The target is a ribonuclease P protein subunit p14-like from Centruroides, possibly a single domain of it.

Target sequence: MEFLEEASPYKDKEFCYLDVFLEFDRNYENEIDENHFKCIVVQALQQMFGIVGSAIDIDVLKYREEDRRAFLRCPGKKVEKVRIALTIFSSYENVNCCFRINKVTPDLTSLSKNT

Starting nanobody, numbered sequentially along the chain: QVQLVESGGGLVQAGGSLRLSCAASGRTFSIVATGWFRQAPGKEREIVGAINSRNGRTYYADSVRGRVTISRDYAQNTVYLQMNSLKPEDTAVYYCAATVRVRPGGSSGLTYNFYWGQGTQVTVSS

Predicted complex (target, then binder):
Amino acid sequence: MEFLEEASPYKDKEFCYLDVFLEFDRNYENEIDENHFKCIVVQALQQMFGIVGSAIDIDVLKYREEDRRAFLRCPGKKVEKVRIALTIFSSYENVNCCFRINKVTPDLTSLSKNT
Amino acid sequence: QVQLVESGGGLVQAGGSLRLSCAASGRTFSIVATGWFRQAPGKEREIVGAINSRNGRTYYADSVRGRVTISRDYAQNTVYLQMNSLKPEDTAVYYCAATVRVRPGGSSGLTYNFYWGQGTQVTVSS
Repeated sequence: MEFLEEASPYKDKEFCYLDVFLEFDRNYENEIDENHFKCIVVQALQQMFGIVGSAIDIDVLKYREEDRRAFLRCPGKKVEKVRIALTIFSSYENVNCCFRINKVTPDLTSLSKNT
Repeated sequence: QVQLVESGGGLVQAGGSLRLSCAASGRTFSIVATGWFRQAPGKEREIVGAINSRNGRTYYADSVRGRVTISRDYAQNTVYLQMNSLKPEDTAVYYCAATVRVRPGGSSGLTYNFYWGQGTQVTVSS
């Protein structure tokens, strides 16, 4: 899902929302609760941007544990950094994984209509 | 510790092409991602793109998508930024940066450090 380059609606918005899944190969057996999921998102930001990445405000608004799906909120000015960090993230505790970003929107109601 | 040195910058005419290099030295096996960033005069530093060190997945900012390619030479510990169809708006200092996994004795806390190169100037004339 891509937006027009110069017309990105997210940079000028106070908040942006992301609908994401965390997917592992086939070997990650541990449960991931909401707090753990947020820690993984923060680790992805740190992995891409170091300690500066940990300063990006991320909120988990809703989390579904059975398929590791989350609705995230971040500052609109930071959404590009969040997108790249999640896109590049590829392993956790030596298990291959990836985030799948299903939707990025400045409108929270747009996000909830699709759950 | 990882050190990064950019090269390949210079003056180029609009419409031209340029390839930047980011050579890494030190504990390069710990690099998990390499990114390219740029900063034009009076503007904030912005991402251009990045590459995952393990699987080669790439990300490109919307402002440069279709005009740049990031690739890696594993034998040389070098990441490249190929830029095509350059515009005067691409004039900036270009930085590479790498994220390095730190493995402290315990398994807690911050596990990644971020290192910058010193930058290389790209000037695109009309």

Nothing here comes from a binding measurement; every structure and outcome is a computed prediction.

## Tryptophan at 57

Is predicted binding tighter or looser after R57W? Looser. The binder's Arg57, in CDR2, hydrogen-bonds to the backbone of target Thr87, and with tryptophan there the model finds no reliable binding pose. A bulky, rigid ring may fit poorly where a flexible chain lay. The starting design stays.

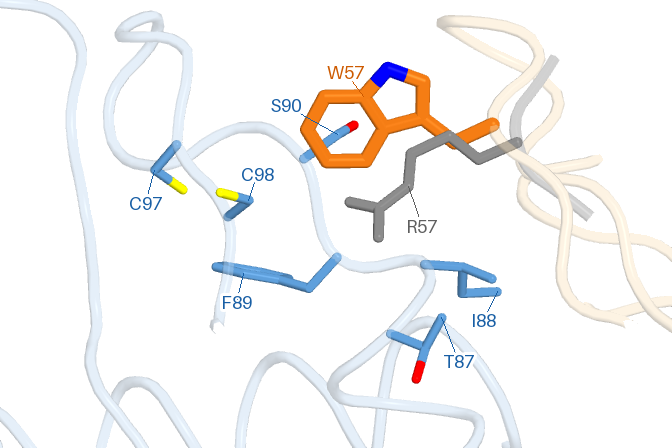
R57W near target Thr87, Ile88 and Phe89, with the old side chain gray, the new one orange and target residues blue. Only one of the repeated predictions is pictured each time, with dashes for its possible hydrogen bonds; the discussion ignores those that don't recur across predictions.

## Methionine at 34

How would T34M change the binder's predicted engagement with the target? It leaves engagement about the same. Neither threonine nor methionine makes a lasting target contact from this CDR1 position. The pose moves and the binder's Tyr112 loses its hydrogen bond to target Gln47, at no clear cost. Thr34 is kept.

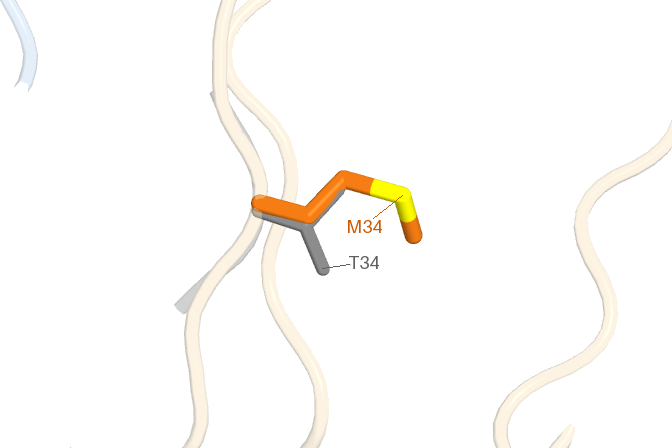
T34M, with no target residue near enough to draw.

## Aspartate at 55

Would N55D be expected to help or hurt the interaction? Help. This CDR2 residue only grazes target Ser90 in either form, so its own contacts do not explain the gain. Nearby, the binder's Arg57 gives up its bond to the target's Thr87 backbone and settles against Ile88 and Ser90, while binder Ala50 and Asn52 stop packing on Ile88. The new charge may act by rearranging the loop. N55D is carried forward.

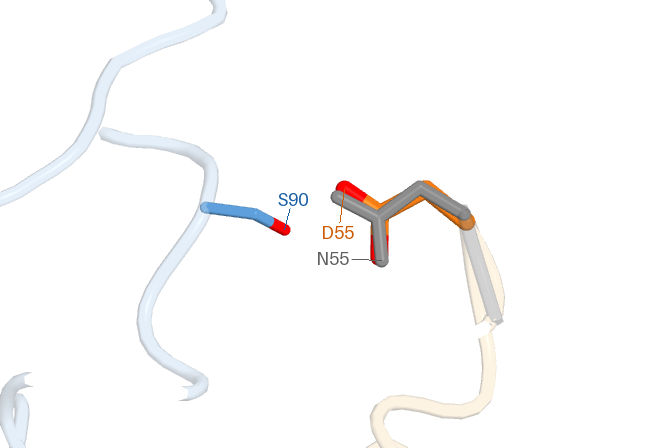
N55D beside target Ser90.

## Proline at 54, asparagine at 55

Up, down or flat: where does R54P/D55N take predicted binding? Sharply down. The binder's Arg54 lightly touches target Ser90 and Ser91, and Asp55 brushes Ser90; the candidate has no convincing pose. Since Asn55 merely restores the starting residue, proline is the likelier cause, perhaps because it restricts the CDR2 backbone. The pair is dropped.

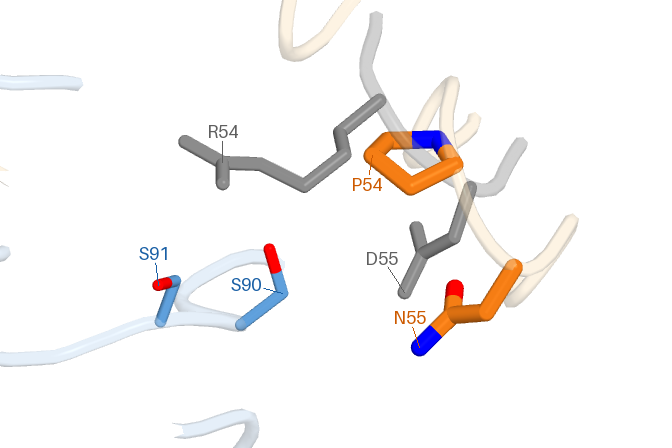
R54P/D55N near target Ser90 and Ser91.

## Methionine at 114

True or false: with F114M, modelled binding falls below that of the best design so far. False; it is now predicted to bind better. This CDR3 residue rests against target Phe49 both before and after. Methionine keeps the contact hydrophobic, and its flexible chain may fit against the target's ring more comfortably. F114M is adopted.

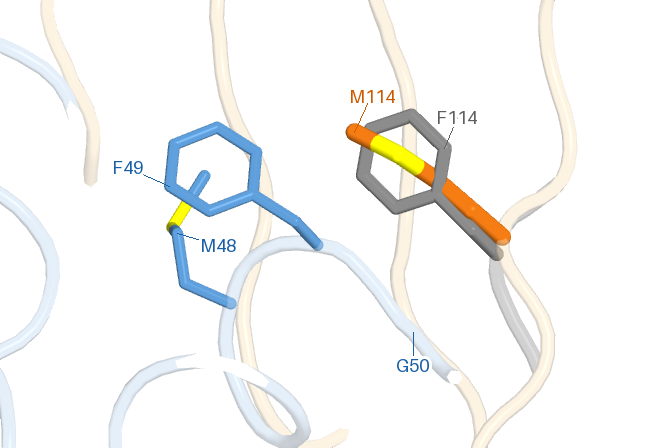
F114M beside target Met48, Phe49 and Gly50.

## Aspartate at 50

Is the A50D candidate predicted to bind less well than the best design so far? Yes, far less well. The binder's Ala50, in CDR2, sits against target Met48, and aspartate leaves no credible pose. Pressing a larger, charged group onto a greasy surface probably costs it its surrounding water without offering a partner in return. Ala50 stays.

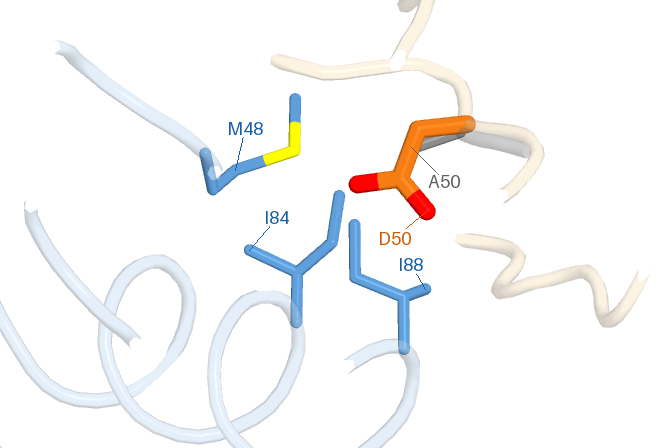
A50D among target Met48, Ile84 and Ile88.

## Leucine at 112

Does the model expect tighter or looser binding after Y112L? Much looser. The binder's Tyr112, in CDR3, lies against target Gln46 and Gln47, hydrogen-bonds to Gln47, and forms a backbone-to-backbone bond with target Ile51. With leucine, no dependable pose emerges. Leucine has neither the flat ring nor the hydroxyl, and this polar patch may need both. Tyr112 is retained.

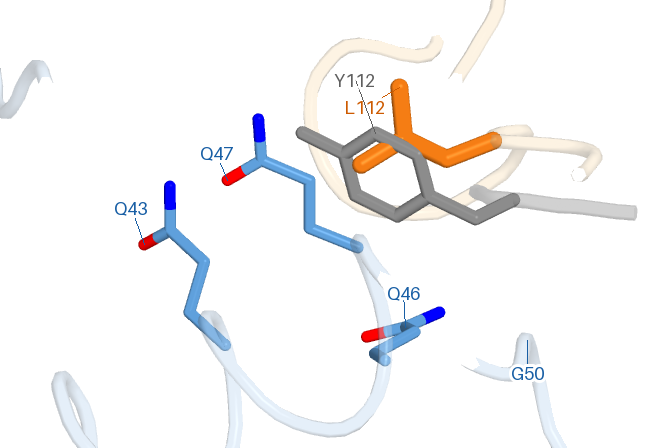
Y112L near target Gln43, Gln46, Gln47 and Gly50.

## Phenylalanine at 59

What does Y59F do to computed engagement with the target? It leaves it essentially unchanged. The binder's Tyr59, in CDR2, hydrogen-bonds to target Glu80 and packs along Glu80, Arg83, Ile84 and Thr87 on one helix. Phenylalanine loses the Glu80 contacts but keeps the rest, suggesting that the hydroxyl adds little. The change is not taken up.

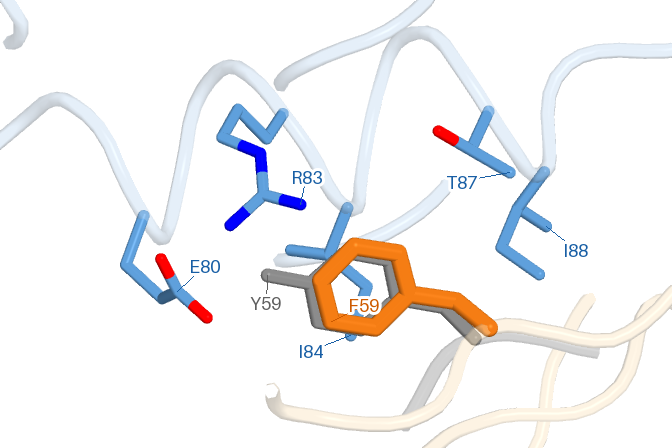
Y59F alongside target Glu80, Arg83, Ile84 and Thr87.

## Threonine at 32, tryptophan at 114

Is V32T/M114W predicted to help or hurt? Hurt, and badly. The binder's Val32, in CDR1, leans on target Gln47, and Met114 on target Phe49; the candidate cannot be placed with confidence. Threonine adds polarity to one contact and tryptophan may crowd the other, but their effects cannot be separated. Both are discarded.

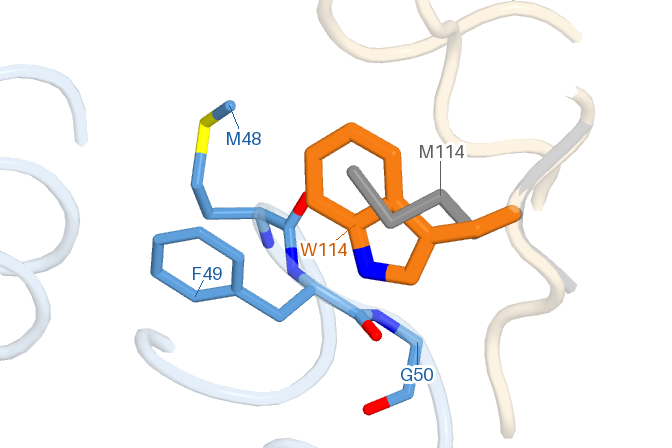
M114W beside target Met48, Phe49 and Gly50.

## Aspartate at 112

Does Y112D send predicted binding up or down, or leave it flat? Far down. The model again finds no reliable pose to replace the one in which binder Tyr112 meets target Gln46, Gln47 and Ile51. Aspartate can accept hydrogen bonds, but it is short and charged, and probably cannot cover the glutamines as the ring does. Tyrosine stays.

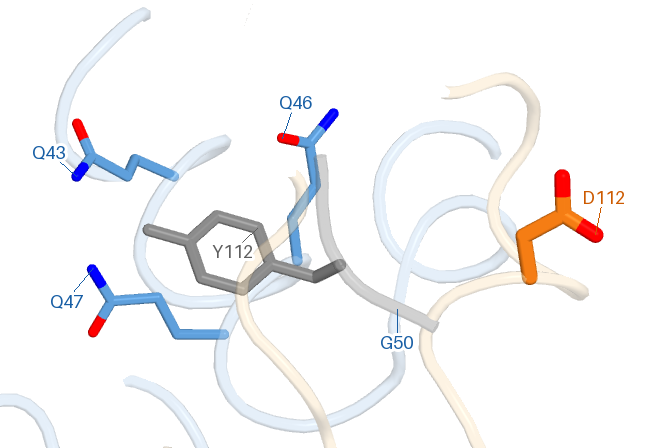
Y112D near target Gln43, Gln46, Gln47 and Gly50.

## Leucine at 113

True or false: N113L is predicted to bind less well than the best design so far. False; the prediction improves. The binder's Asn113, in CDR3, has no persistent target contact, and leucine only skims target Gly50. So faint a contact hardly explains the gain, though leucine might steady the loop between binder Tyr112 and Met114. N113L is carried forward.

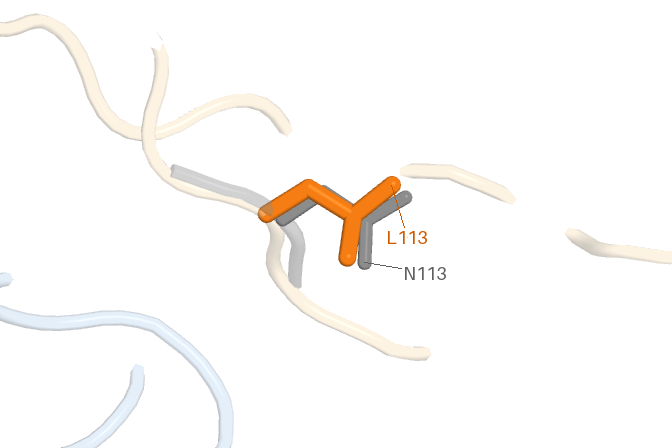
N113L, with no target residue close enough to show.

## Serine at 55, aspartate at 59

Is modelled binding weaker with D55S/Y59D than with the best design so far? No, it is stronger. Where binder Asp55 only brushed target Ser90, serine hydrogen-bonds to it. Binder Tyr59 packed along the target's helix from Glu80 to Thr87 and, in this design, hydrogen-bonded to Arg83. Aspartate leaves Glu80, forms a salt bridge with Arg83, hydrogen-bonds to Thr87, and still packs on Ile84 and Thr87.

In the binder's framework, Tyr60 and Asp62 gain backbone hydrogen bonds with target Arg83 and Glu80, respectively. Meanwhile binder Asn52 loses its bond to Ser90, and Arg57 lets go of Ser90 and the target's Cys97 backbone. Better matching of charge and polarity plausibly outweighs these losses, though neither change can be credited alone. Both are kept.

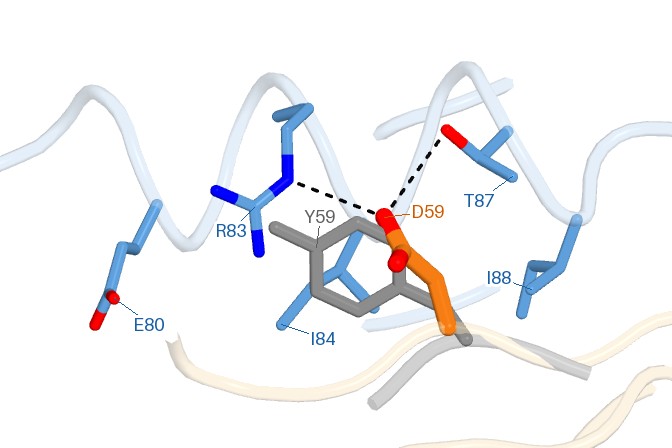
Y59D alongside target Glu80, Arg83, Ile84 and Thr87.

## Isoleucine at 33, phenylalanine at 112

Is binding expected to be tighter or looser after A33I/Y112F? Far looser. In CDR1, isoleucine keeps Ala33's contact with target Met48 and also reaches Ile88. Phenylalanine still lies against target Gln46 and Gln47, but loses Tyr112's bonds to Gln47 and Ile51 and its contact with Gly50. The pose shifts, and binder Thr99 loses its bond to the Met48 backbone. The added bulk, the missing hydroxyl or both could be responsible. Neither change is kept.

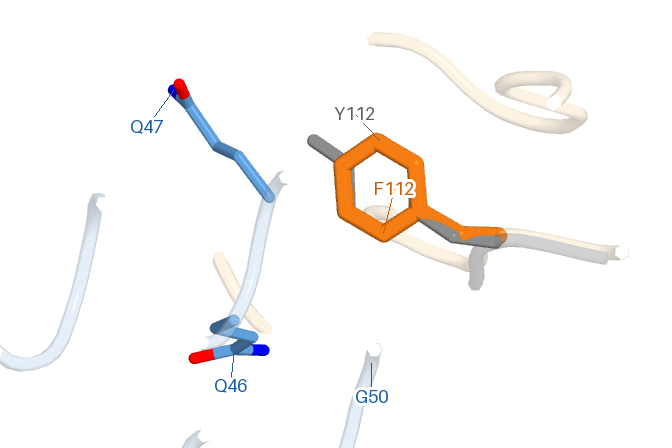
Y112F near target Gln46, Gln47 and Gly50.

## Valine at 51, aspartate at 112

How does I51V/Y112D affect predicted engagement? It weakens it greatly. The binder's residue 51, in CDR2, barely reaches target Ile88 in either form. Of Tyr112's contacts, aspartate keeps only the packing on target Gln47. As the pose moves, binder Ala50 meets Ile88, but Ala33 leaves Met48, and Arg57 and Thr99 lose their bonds to the target backbone at Phe89 and Met48. Y112D was very costly alone, so it probably accounts for much of this. The pair is set aside.

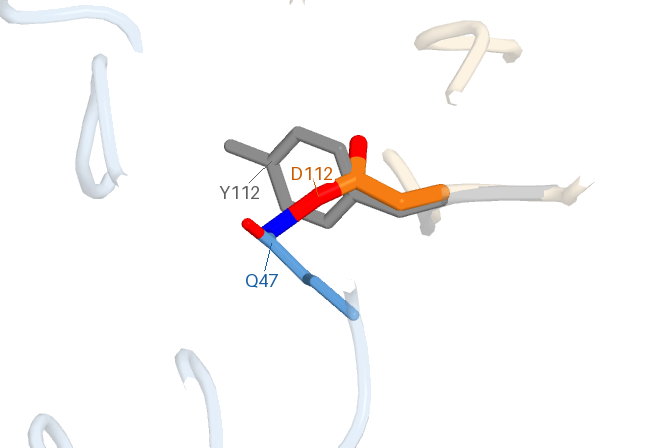
Y112D beside target Gln47.

## Lysine at 57

Would R57K help or hurt in the model? Neither, really. The binder's Arg57 now hydrogen-bonds to the backbone of target Phe89, whereas lysine rests on Ile88. That bond seems replaceable, provided the side chain stays long, flexible and positive, unlike tryptophan. Arg57 remains.

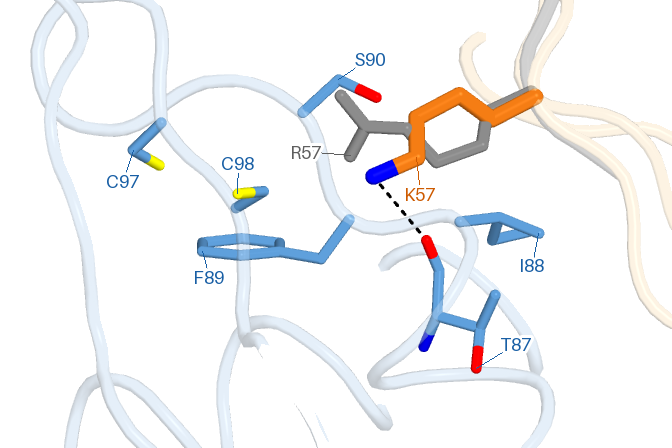
R57K near target Thr87, Ile88, Phe89 and Ser90.

## What the target wants

The best design overall carries N55S/Y59D/N113L/F114M. It has a confidently modelled interface and is predicted to bind far better than the start.

Final sequence: QVQLVESGGGLVQAGGSLRLSCAASGRTFSIVATGWFRQAPGKEREIVGAINSRSGRTDYADSVRGRVTISRDYAQNTVYLQMNSLKPEDTAVYYCAATVRVRPGGSSGLTYLMYWGQGTQVTVSS

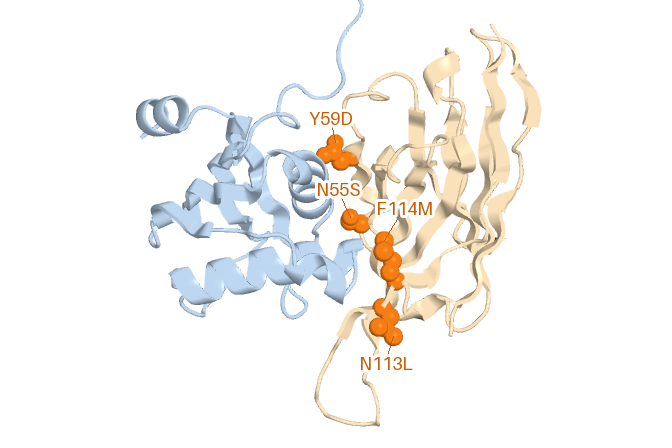
The final complex, with the target pale blue, the binder pale orange and side chains that differ from the start as orange spheres.

The predictions favor hydrophobic side chains of measured size against target Met48 and Phe49. Binder Ala33, Ala50 and Met114 meet Met48, while Phe37, Ile47 and Met114 cover Phe49. Beside them, target Gln46 and Gln47 suit tyrosine at binder position 112, supported by Val32 and Thr99 on Gln47. Leucine is preferred to asparagine at 113, despite making little contact.

Along the target's stretch from Arg83 to Ser91, the predictions favor polar partners. Binder Asp59 and Asp62 pair with Arg83, Asn52 bonds to the Ile88 backbone, Ser55 to Ser90, and Arg54 to Ser91 and Asn96. Either arginine or lysine serves at 57.

The models argue against replacing Tyr112, or placing aspartate at 50, tryptophan at 57 or, probably, proline at 54. Larger residues at 33 and 114 also deserve caution, though each was tried only alongside another change.